Interviewer: A histidine stands on a helix crowded with acidic side chains, at the site this antibody Fv faces. The target is PTS lactose/cellobiose transporter subunit IIA from an unclassified Faecalibacterium, or possibly one domain of it.

Target sequence: MTEEMESILCELISAAGAARSSYIGAIQAAKTGQGDPAALMAEGDKYFEQAHDFHHDLLTKEGEGESQPVTLFAVHVEDQMMCAETFRILAQEFIDLYQSRDKK

Starting Fv: VH: QVQLQQSGAEVMKPGASVKISCKGTGYDFRRIYIEWVKQRPGHGLERIGEIYPNTGKANYNEKFRGKATFTADKSSKTAYMQLSSLTSEDSAVYYCARREYPSRRLLYWGQGTSVTVSS VL: DVLMTQTPLSLPVSLGDQASISCRSSQSLDYYYGITYLEWYLQKPGQSPKLLIYKVSNRASGVPDRFSGSGSGTDFTLKISRVEAEDLGVYYCFQKSVVPKTFGGGTKLEIK

The predicted pose of the binder on its target:
Amino acid sequence: MTEEMESILCELISAAGAARSSYIGAIQAAKTGQGDPAALMAEGDKYFEQAHDFHHDLLTKEGEGESQPVTLFAVHVEDQMMCAETFRILAQEFIDLYQSRDKK
Amino acid sequence: QVQLQQSGAEVMKPGASVKISCKGTGYDFRRIYIEWVKQRPGHGLERIGEIYPNTGKANYNEKFRGKATFTADKSSKTAYMQLSSLTSEDSAVYYCARREYPSRRLLYWGQGTSVTVSS
Amino acid sequence: DVLMTQTPLSLPVSLGDQASISCRSSQSLDYYYGITYLEWYLQKPGQSPKLLIYKVSNRASGVPDRFSGSGSGTDFTLKISRVEAEDLGVYYCFQKSVVPKTFGGGTKLEIK
């Protein structure tokens, strides 16, 4: 794995982790009634977009003919990316759920 | 003020080679790429390719493969583009531009280097 | 390669006018989650290009809010709400969504 690839993967996993943390925070804010779930979703979306920028770097390099070996670290980074995507969807569903309960 | 300083104008004969320099200041090589862009009158801007100065890895637009060669010297913070087998079609202004993470935007451009190939 | 077609090629304006520049791609520039890597650059006379807009609609640092970008898919627009003398020059769109990355042909904004 090249130093360039490692750098991109490290930035990607960091951004994905930050996005997931913000989305989990949004769920907790909706659950407790303390904080601003919409603001935390927006913060998560900021980090989510950064993660996709780094992922775009990887895909661009493959499209330019730079095949990279599949390593355990690269697979783990992709897993964390998908985890952030999952929490983006689920956090909004949990927010809607908690808010619908409060109406009743 | 100026973040990328390019070498001066070059007047060259057909068939020769020319090497253009692009020196930067105040940046972290691990977070930047140097991209090269060609501008001919009537043809607008044309991306040649990029180099990652930290490792020297270069990627070229296929149109310029064999025409352009990128190198970089980390100690002097200087990137280079060599154009080989010059023809009149290589007469242009050549820019270097710095791309930085995570934005991947060409925020900083050199002043341009004019290359004139005359027979 | 993705062909980026800009219209008009030349746009004469009076100072204070609104200006609108079109950029069309030969294929969709849509990327994951609605992200589109489409940029706008201004090259003033005698100067190097300078980034104005990234990801279709985001202004680069220091760019006045009279500049706005919009569009999706294959059709993109740069608008200048009130043209000033410092806005004159050639505008280029640039796509990074599809390899190889390609510029549009340019639109010259000039005084009538």
């Amino acid at each position: 794995m090249t130093e360039e690839m490692e750098s991109i993967l490290c930035e990607l996993i960091s951004a994905a982790g930050a996005a997931r943390s913000s989305y989990i925070g949004a769920i907790q804010a909706a659950k407790t009634g303390q904080g601003d779930p919409a603001a935390l979703m927006a913060e998560g979306d900021k980090y989510f977009e950064q993660a996709h920028d780094f992922h775009h770097d990887l895909l661009t390099k493959e499209g330019e003919g730079e095949s990279q070996p599949v390593t355990l670290f690269a697979v783990h980074v992709e897993d964390q990316m998908m985890c952030a995507e999952t929490f983006r969807i689920l956090a909004q569903e949990f927010i809607d759920l908690y808010q619908s309960r409060d109406k009743k | 003020q100026v973040q990328l300083q390019q070498s001066g104008a070059e007047v060259m004969k057909p068939g020769a080679s020319v090497k253009i320099s692009c020196k930067g200041t105040g940046y972290d090589f691990r977070r930047i790429y140097i991209e090269w862009v060609k501008q001919r009158p009537g043809h607008g801007l044309e991306r040649i390719g990029e180099i990652y100065p930290n490792t020297g890895k270069a990627n070229y637009n296929e149109k310029f493969r064999g025409k352009a060669t990128f190198t970089a010297d980390k100690s002097s913070k200087t990137a280079y583009m060599q154009l080989s087998s010059l023809t009149s079609e290589d007469s242009a202004v050549y820019y270097c531009a710095r791309r930085e993470y995570p934005s991947r935007r060409l925020l900083y451009w050199g002043q341009g280097t004019s290359v004139t190939v005359s027979s | 390669d993705v062909l980026m077609t800009q219209t008009p090629l030349s746009l004469p304006v009076s100072l204070g006018d609104q200006a609108s520049i079109s950029c069309r791609s030969s294929q969709s520039l849509d990327y994951y989650y609605g992200i589109t890597y489409l940029e706008w650059y201004l090259q003033k006379p005698g100067q190097s290009p300078k980034l104005l807009i990234y990801k279709v609609s985001n202004r680069a640092s220091g760019v006045p809010d009279r500049f706005s970008g919009s569009g999706s898919g294959t059709d993109f627009t740069l608008k200048i709400s009130r043209v000033e003398a410092e806005d004159l020059g050639v505008y280029y769109c640039f796509q990074k969504s599809v390899v190889p990355k390609t510029f549009g042909g340019g639109t010259k904004l000039e005084i009538k």

How should I read your answers?

Designer: Every structure and binding effect here is computed, with none measured in a laboratory. Numbering runs sequentially along each chain. Binder residues are marked VH or VL, and unmarked residues belong to the target. Each round builds on the running best and is compared with it.

Interviewer: Is VL Tyr31→Asp, in CDR-L1, likely to hurt the interaction?

Designer: No, it is predicted to help, and becomes the running best. The tyrosine rests against His56 and Leu59, whereas the aspartate hydrogen-bonds to His52. VL Tyr37 also gains a hydrogen bond and packing with His52, and VL Tyr33 reaches Met81. A short carboxylate is a natural partner for histidine and may let the loop settle around it.

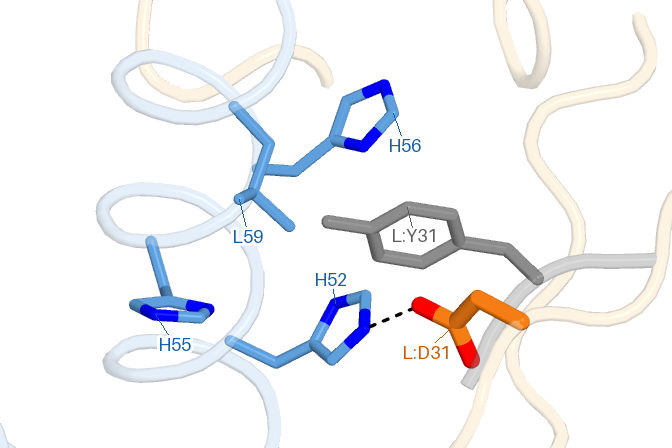
VL Tyr31→Asp near His52, His56 and Leu59, with the old side chain gray, the new one orange and target residues blue. The close-ups each come from a single predicted structure, whose polar contacts are dashed; some don't hold up in repeat predictions, and the text doesn't count them.

Interviewer: Would you expect VH Ser103→Thr in CDR-H3, together with VL Asp31→Asn, to help engagement?

Designer: No, the pair is expected to hinder it. The serine has no stable contact, and threonine only grazes Asp53. Asparagine, similar in shape to aspartate but uncharged, loses the His52 hydrogen bond. That seems the likelier cause, though the substitutions come together.

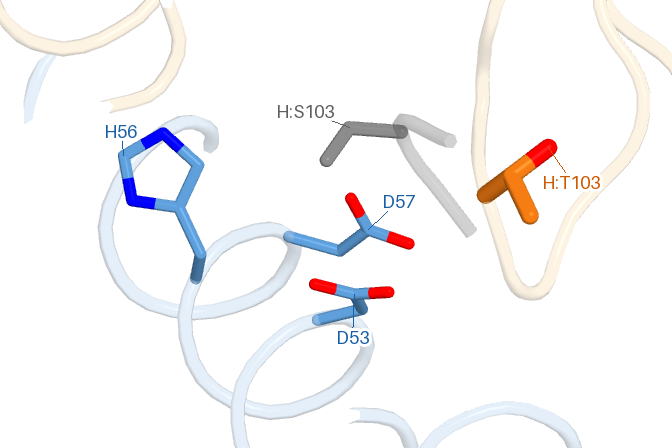
VH Ser103→Thr beside Asp53, His56 and Asp57.

Interviewer: Is VL Tyr37→Arg, in CDR-L1, expected to enhance or reduce affinity?

Designer: It is expected to reduce it. Tyrosine hydrogen-bonds to His52 and Asp53 and lies against both, as well as His56. Arginine keeps the His56 packing, forms a salt bridge with Asp53 and bonds to the His52 backbone, but VL Asp31 loses its hold on His52. Apparently the charge pairing cannot replace the ring's fit.

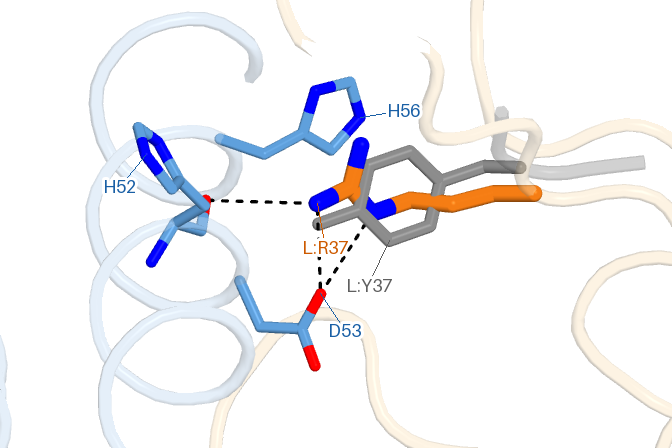
VL Tyr37→Arg with His52, Asp53 and His56.

Interviewer: Does VL Val99→Gln, in CDR-L3, leave binding increased, decreased or unchanged?

Designer: Decreased, in the prediction. Both side chains sit against Thr60, Gly63 and Glu64, so the contacts do not explain it. Perhaps compact valine fits more easily than a flexible amide that finds no hydrogen bond.

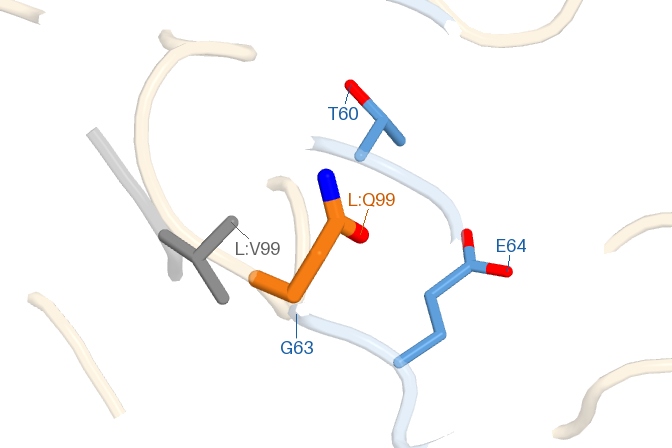
VL Val99→Gln against Thr60, Gly63 and Glu64.

Interviewer: Are VH Tyr52→Trp in CDR-H2 and VL Tyr33→Phe in CDR-L1 likely to hurt?

Designer: Yes, together they are predicted to hurt. Tryptophan extends the packing from Glu4 to Glu3. Phenylalanine stays against His52 and Glu85 but loses the tyrosine's contacts with Phe48 and Met81. The hydroxyl may help seat that ring, although the tryptophan could share the blame.

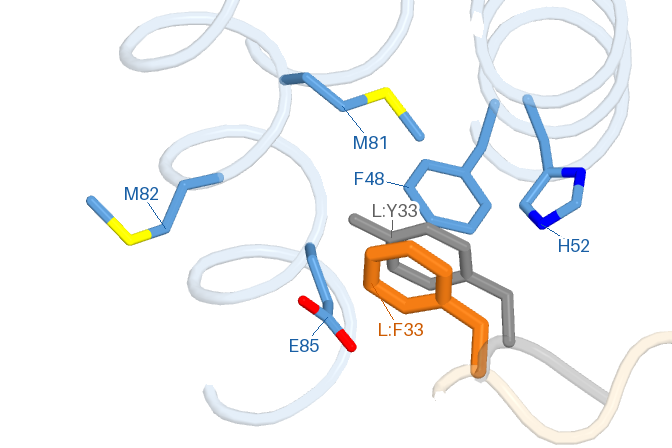
VL Tyr33→Phe among Phe48, His52, Met81 and Glu85.

Interviewer: Would VH Ser103→Asp help the binder engage?

Designer: No, predicted engagement is about the same, so serine stays. Neither residue makes a lasting target contact, which probably explains why the extra negative charge is tolerated.

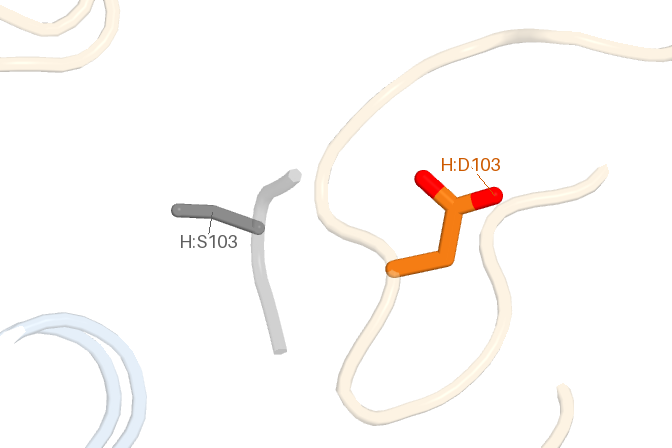
VH Ser103→Asp, with the old binder laid onto the new pose and no target residue close enough to draw.

Interviewer: Should VH Pro102→Glu, in CDR-H3, raise or lower affinity?

Designer: It is expected to do neither, and proline is kept. Proline's packing against Phe54 disappears, and glutamate approaches the similarly charged Glu11. Meanwhile VH Arg104 picks up contact with Phe54, which may compensate.

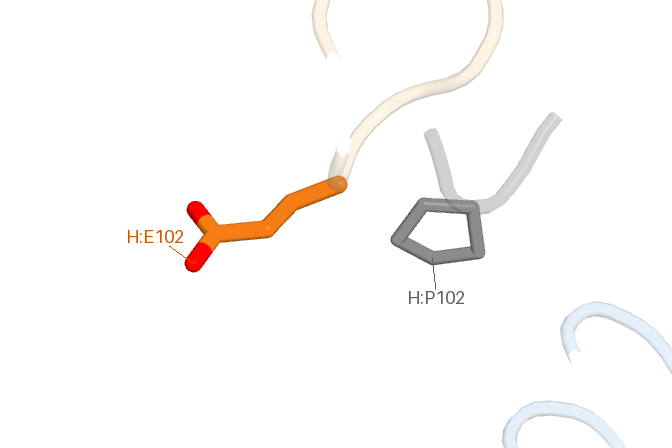
VH Pro102→Glu, with the old binder overlaid on the new pose and no target residue near enough to show.

Interviewer: How would you classify binding with VL Tyr32→Arg, in CDR-L1?

Designer: Essentially unchanged in the model, so it is not adopted. Tyrosine only brushes Glu85, while arginine forms a salt bridge with it and VL Tyr33 adds a hydrogen bond to it. Such pairings may gain little because charged groups must give up water to form them.

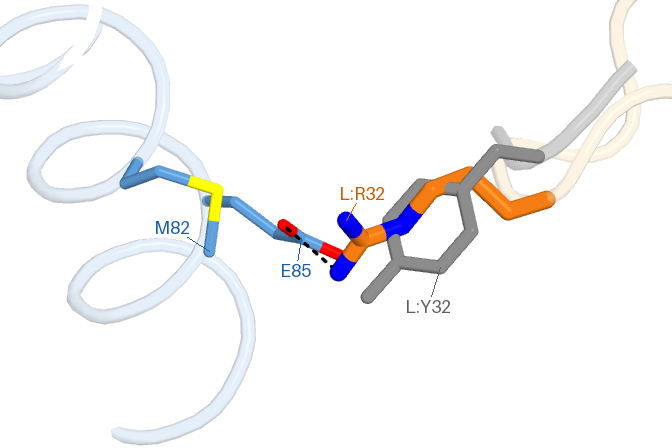
VL Tyr32→Arg near Met82 and Glu85.

Interviewer: Could VH Tyr33→Phe in CDR-H1, with VL Tyr32→His, hurt the interaction?

Designer: Yes, the prediction is that they do. Phenylalanine lies against Glu4 and Lys61 but cannot make the tyrosine's hydrogen bond to Glu4. Histidine, like its predecessor, hardly reaches Glu85. I suspect the missing hydroxyl, though this round does not isolate it.

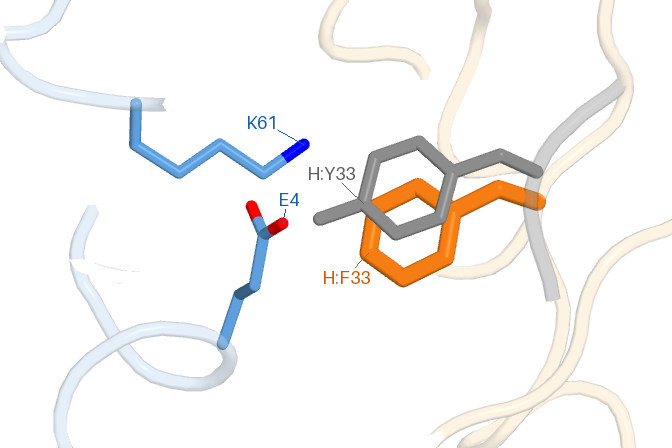
VH Tyr33→Phe beside Glu4 and Lys61.

Interviewer: Would you expect VH Arg104→Gln in CDR-H3 and VL Ser97→Lys in CDR-L3 to help?

Designer: No, they are predicted to hinder engagement severely. In the running best, the arginine just skims Asp53 and the serine skims His56. The variant has no reliable modelled placement, so its contacts cannot be read. Removing a positive charge near an acidic helix or crowding a small residue's space could each contribute.

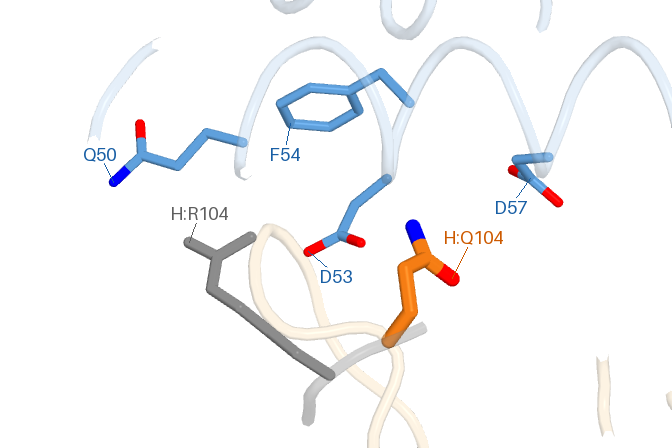
VH Arg104→Gln with Asp53, Phe54 and Asp57.

Interviewer: Is the combination of VL Asp31→Lys and VL Tyr33→Phe enhancing or reducing?

Designer: It is expected to reduce affinity. Lysine finds no steady partner where aspartate bonds to His52, and phenylalanine keeps only His52, losing Phe48, Met81 and Glu85. VL Tyr37 also lets go of His52. VL Tyr32 gains hydrogen bonds to His55 and the His52 backbone, apparently without making up the loss. Either substitution could be responsible.

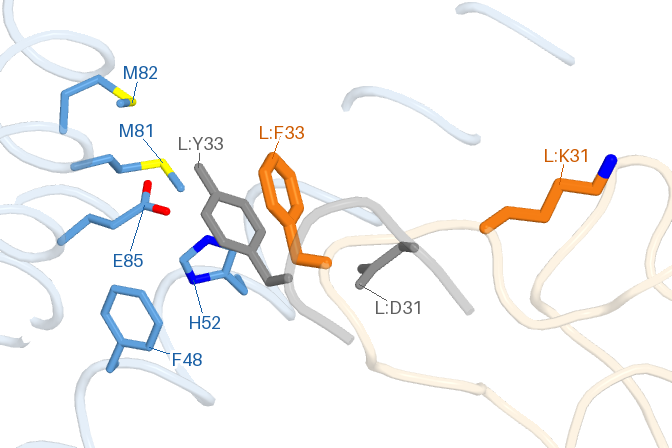
VL Asp31→Lys and VL Tyr33→Phe, with Phe48, His52, Met81 and Glu85.

Interviewer: With VH Tyr101→Leu and VH Ser103→Asn, both in CDR-H3, is binding increased, decreased or unchanged?

Designer: Predicted binding is roughly unchanged, and neither is kept. Leucine retains the tyrosine's packing on Phe54 but gives up Ile8 and a hydrogen bond to Ser7. Asparagine makes only glancing contact with Asp53. This part of the loop seems not to need an aromatic ring.

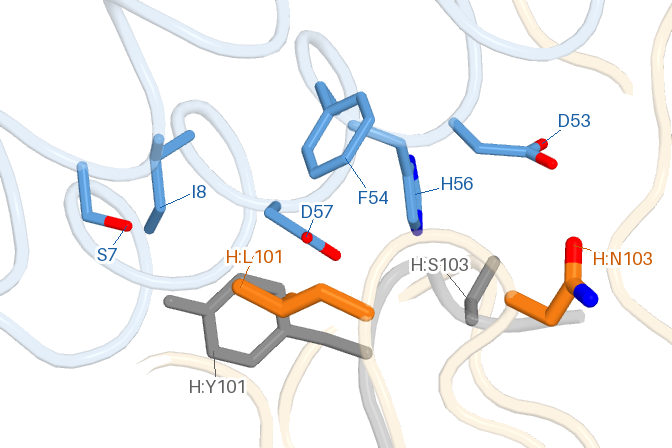
VH Tyr101→Leu and VH Ser103→Asn, with Ser7, Ile8, Asp53 and Phe54.

Interviewer: Are VL Ile35→Tyr in CDR-L1 and VL Lys101→Leu in CDR-L3 likely to hurt?

Designer: No, they are predicted to help, and both enter the running best. Isoleucine contacts only His52, while tyrosine spreads across Phe48, Glu49 and His52. Lysine scarcely reaches Thr60 and Glu64, whereas leucine settles against Thr60. VH Arg104 also packs there now, though close to the positive Lys61. Broader packing plausibly explains the gain, but the credit cannot be divided.

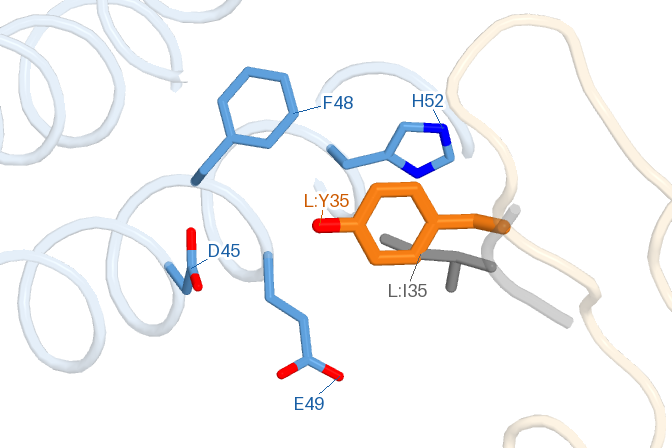
VL Ile35→Tyr alongside Phe48, Glu49 and His52.

Interviewer: Would VH Pro102→Val help engagement?

Designer: No, modelled engagement seems unaffected, so proline remains. It now touches Asp53 and Phe54, and valine keeps only Phe54. Given the glutamate result too, this position appears tolerant.

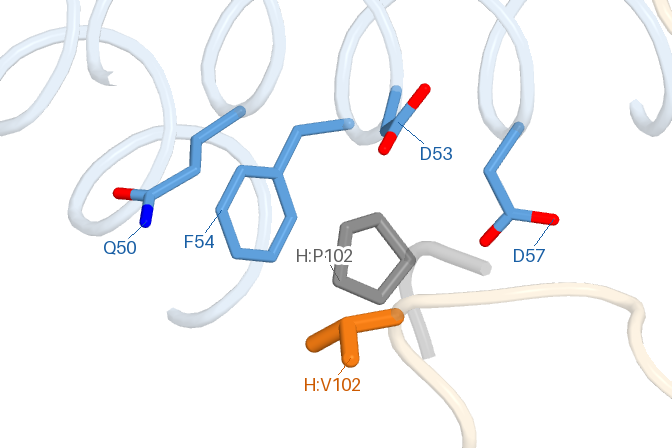
VH Pro102→Val near Asp53 and Phe54.

Interviewer: Do VL Asp31→Tyr and VL Tyr35→Ser enhance or reduce affinity?

Designer: They are expected to do neither, and the running best stands. The restored tyrosine leans on His56, giving up the His52 hydrogen bond, while serine trades broad packing for its own bond to His52. VL Tyr37 loses its bonds to His52 and Asp53, but VL Tyr32 gains packing with His55 and Leu59, and VH Arg104 with His56. The loop seems to have another, comparable way to sit.

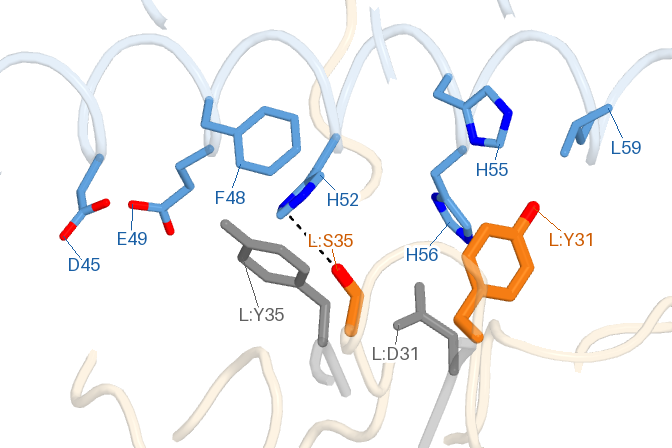
VL Asp31→Tyr and VL Tyr35→Ser, with Phe48, Glu49, His52 and His56.

Interviewer: How would you classify binding with VH Tyr101→Arg?

Designer: Increased, by prediction, and it becomes the running best. Arginine keeps the Ser7 hydrogen bond and Ile8 packing but leaves Phe54, while VH Tyr52 gains a hydrogen bond to Glu3. Positive charge may suit this helix, which carries Glu3, Glu4 and Glu11, although the arginine shows no salt bridge.

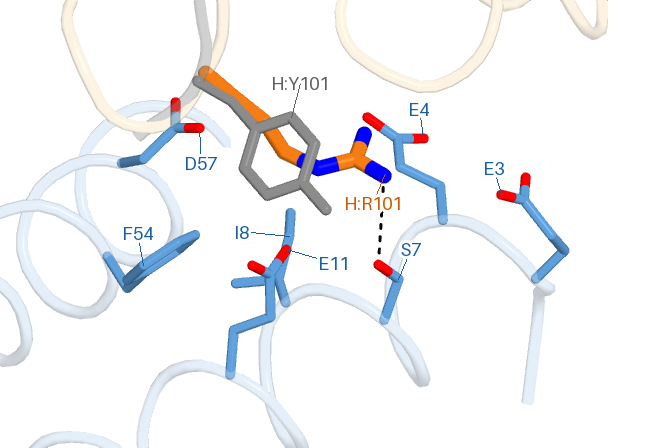
VH Tyr101→Arg with Glu3, Ser7, Ile8, Glu11 and Phe54.

Interviewer: Which design is best overall?

Designer: The one carrying VH Tyr101→Arg, VL Tyr31→Asp, VL Ile35→Tyr and VL Lys101→Leu. It is predicted to bind far better than the start, with a confidently modelled interface.

Final Fv: VH: QVQLQQSGAEVMKPGASVKISCKGTGYDFRRIYIEWVKQRPGHGLERIGEIYPNTGKANYNEKFRGKATFTADKSSKTAYMQLSSLTSEDSAVYYCARRERPSRRLLYWGQGTSVTVSS VL: DVLMTQTPLSLPVSLGDQASISCRSSQSLDDYYGYTYLEWYLQKPGQSPKLLIYKVSNRASGVPDRFSGSGSGTDFTLKISRVEAEDLGVYYCFQKSVVPLTFGGGTKLEIK

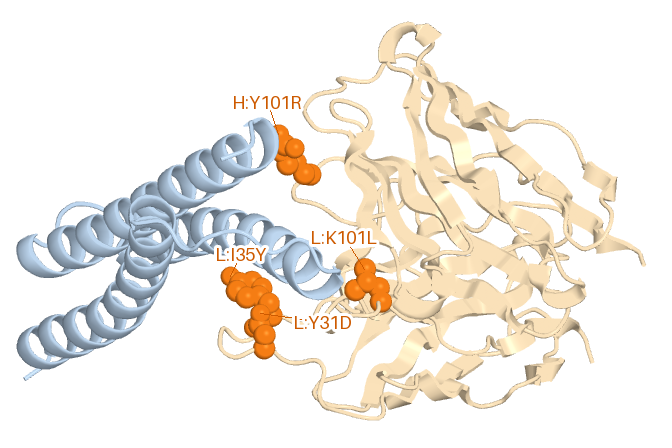
The final complex, with the target pale blue, the binder pale orange and side chains that differ from the start as orange spheres.

Interviewer: What does this target want from a binder?

Designer: The predictions favor surrounding His52 with hydrogen bonds and aromatic packing. VL Asp31 and VL Tyr37 supply the bonds, while VL Tyr33 and VL Tyr35 extend toward Phe48, although VL positions 31 and 35 can change together at little cost. Near Thr60, they favor aliphatic residues such as VL Val99 and VL Leu101.

At the target's first helix, they favor the long, positive VH Arg101 and a hydroxyl on VH Tyr33 for Glu4. The best model also pairs VH Arg31 with Glu11, VH Arg99 and VH Arg104 with Asp57, and VL Lys55 with Glu49 and Asp53. VH positions 102 and 103 appear permissive.

They disfavor arginine at VL 37, glutamine at VL 99 and, above all, VH Arg104→Gln with VL Ser97→Lys. Paired substitutions also argue for caution with asparagine or lysine at VL 31 and phenylalanine at position 33 of either chain. Even on this acidic surface, a new salt bridge alone does not ensure better predicted binding.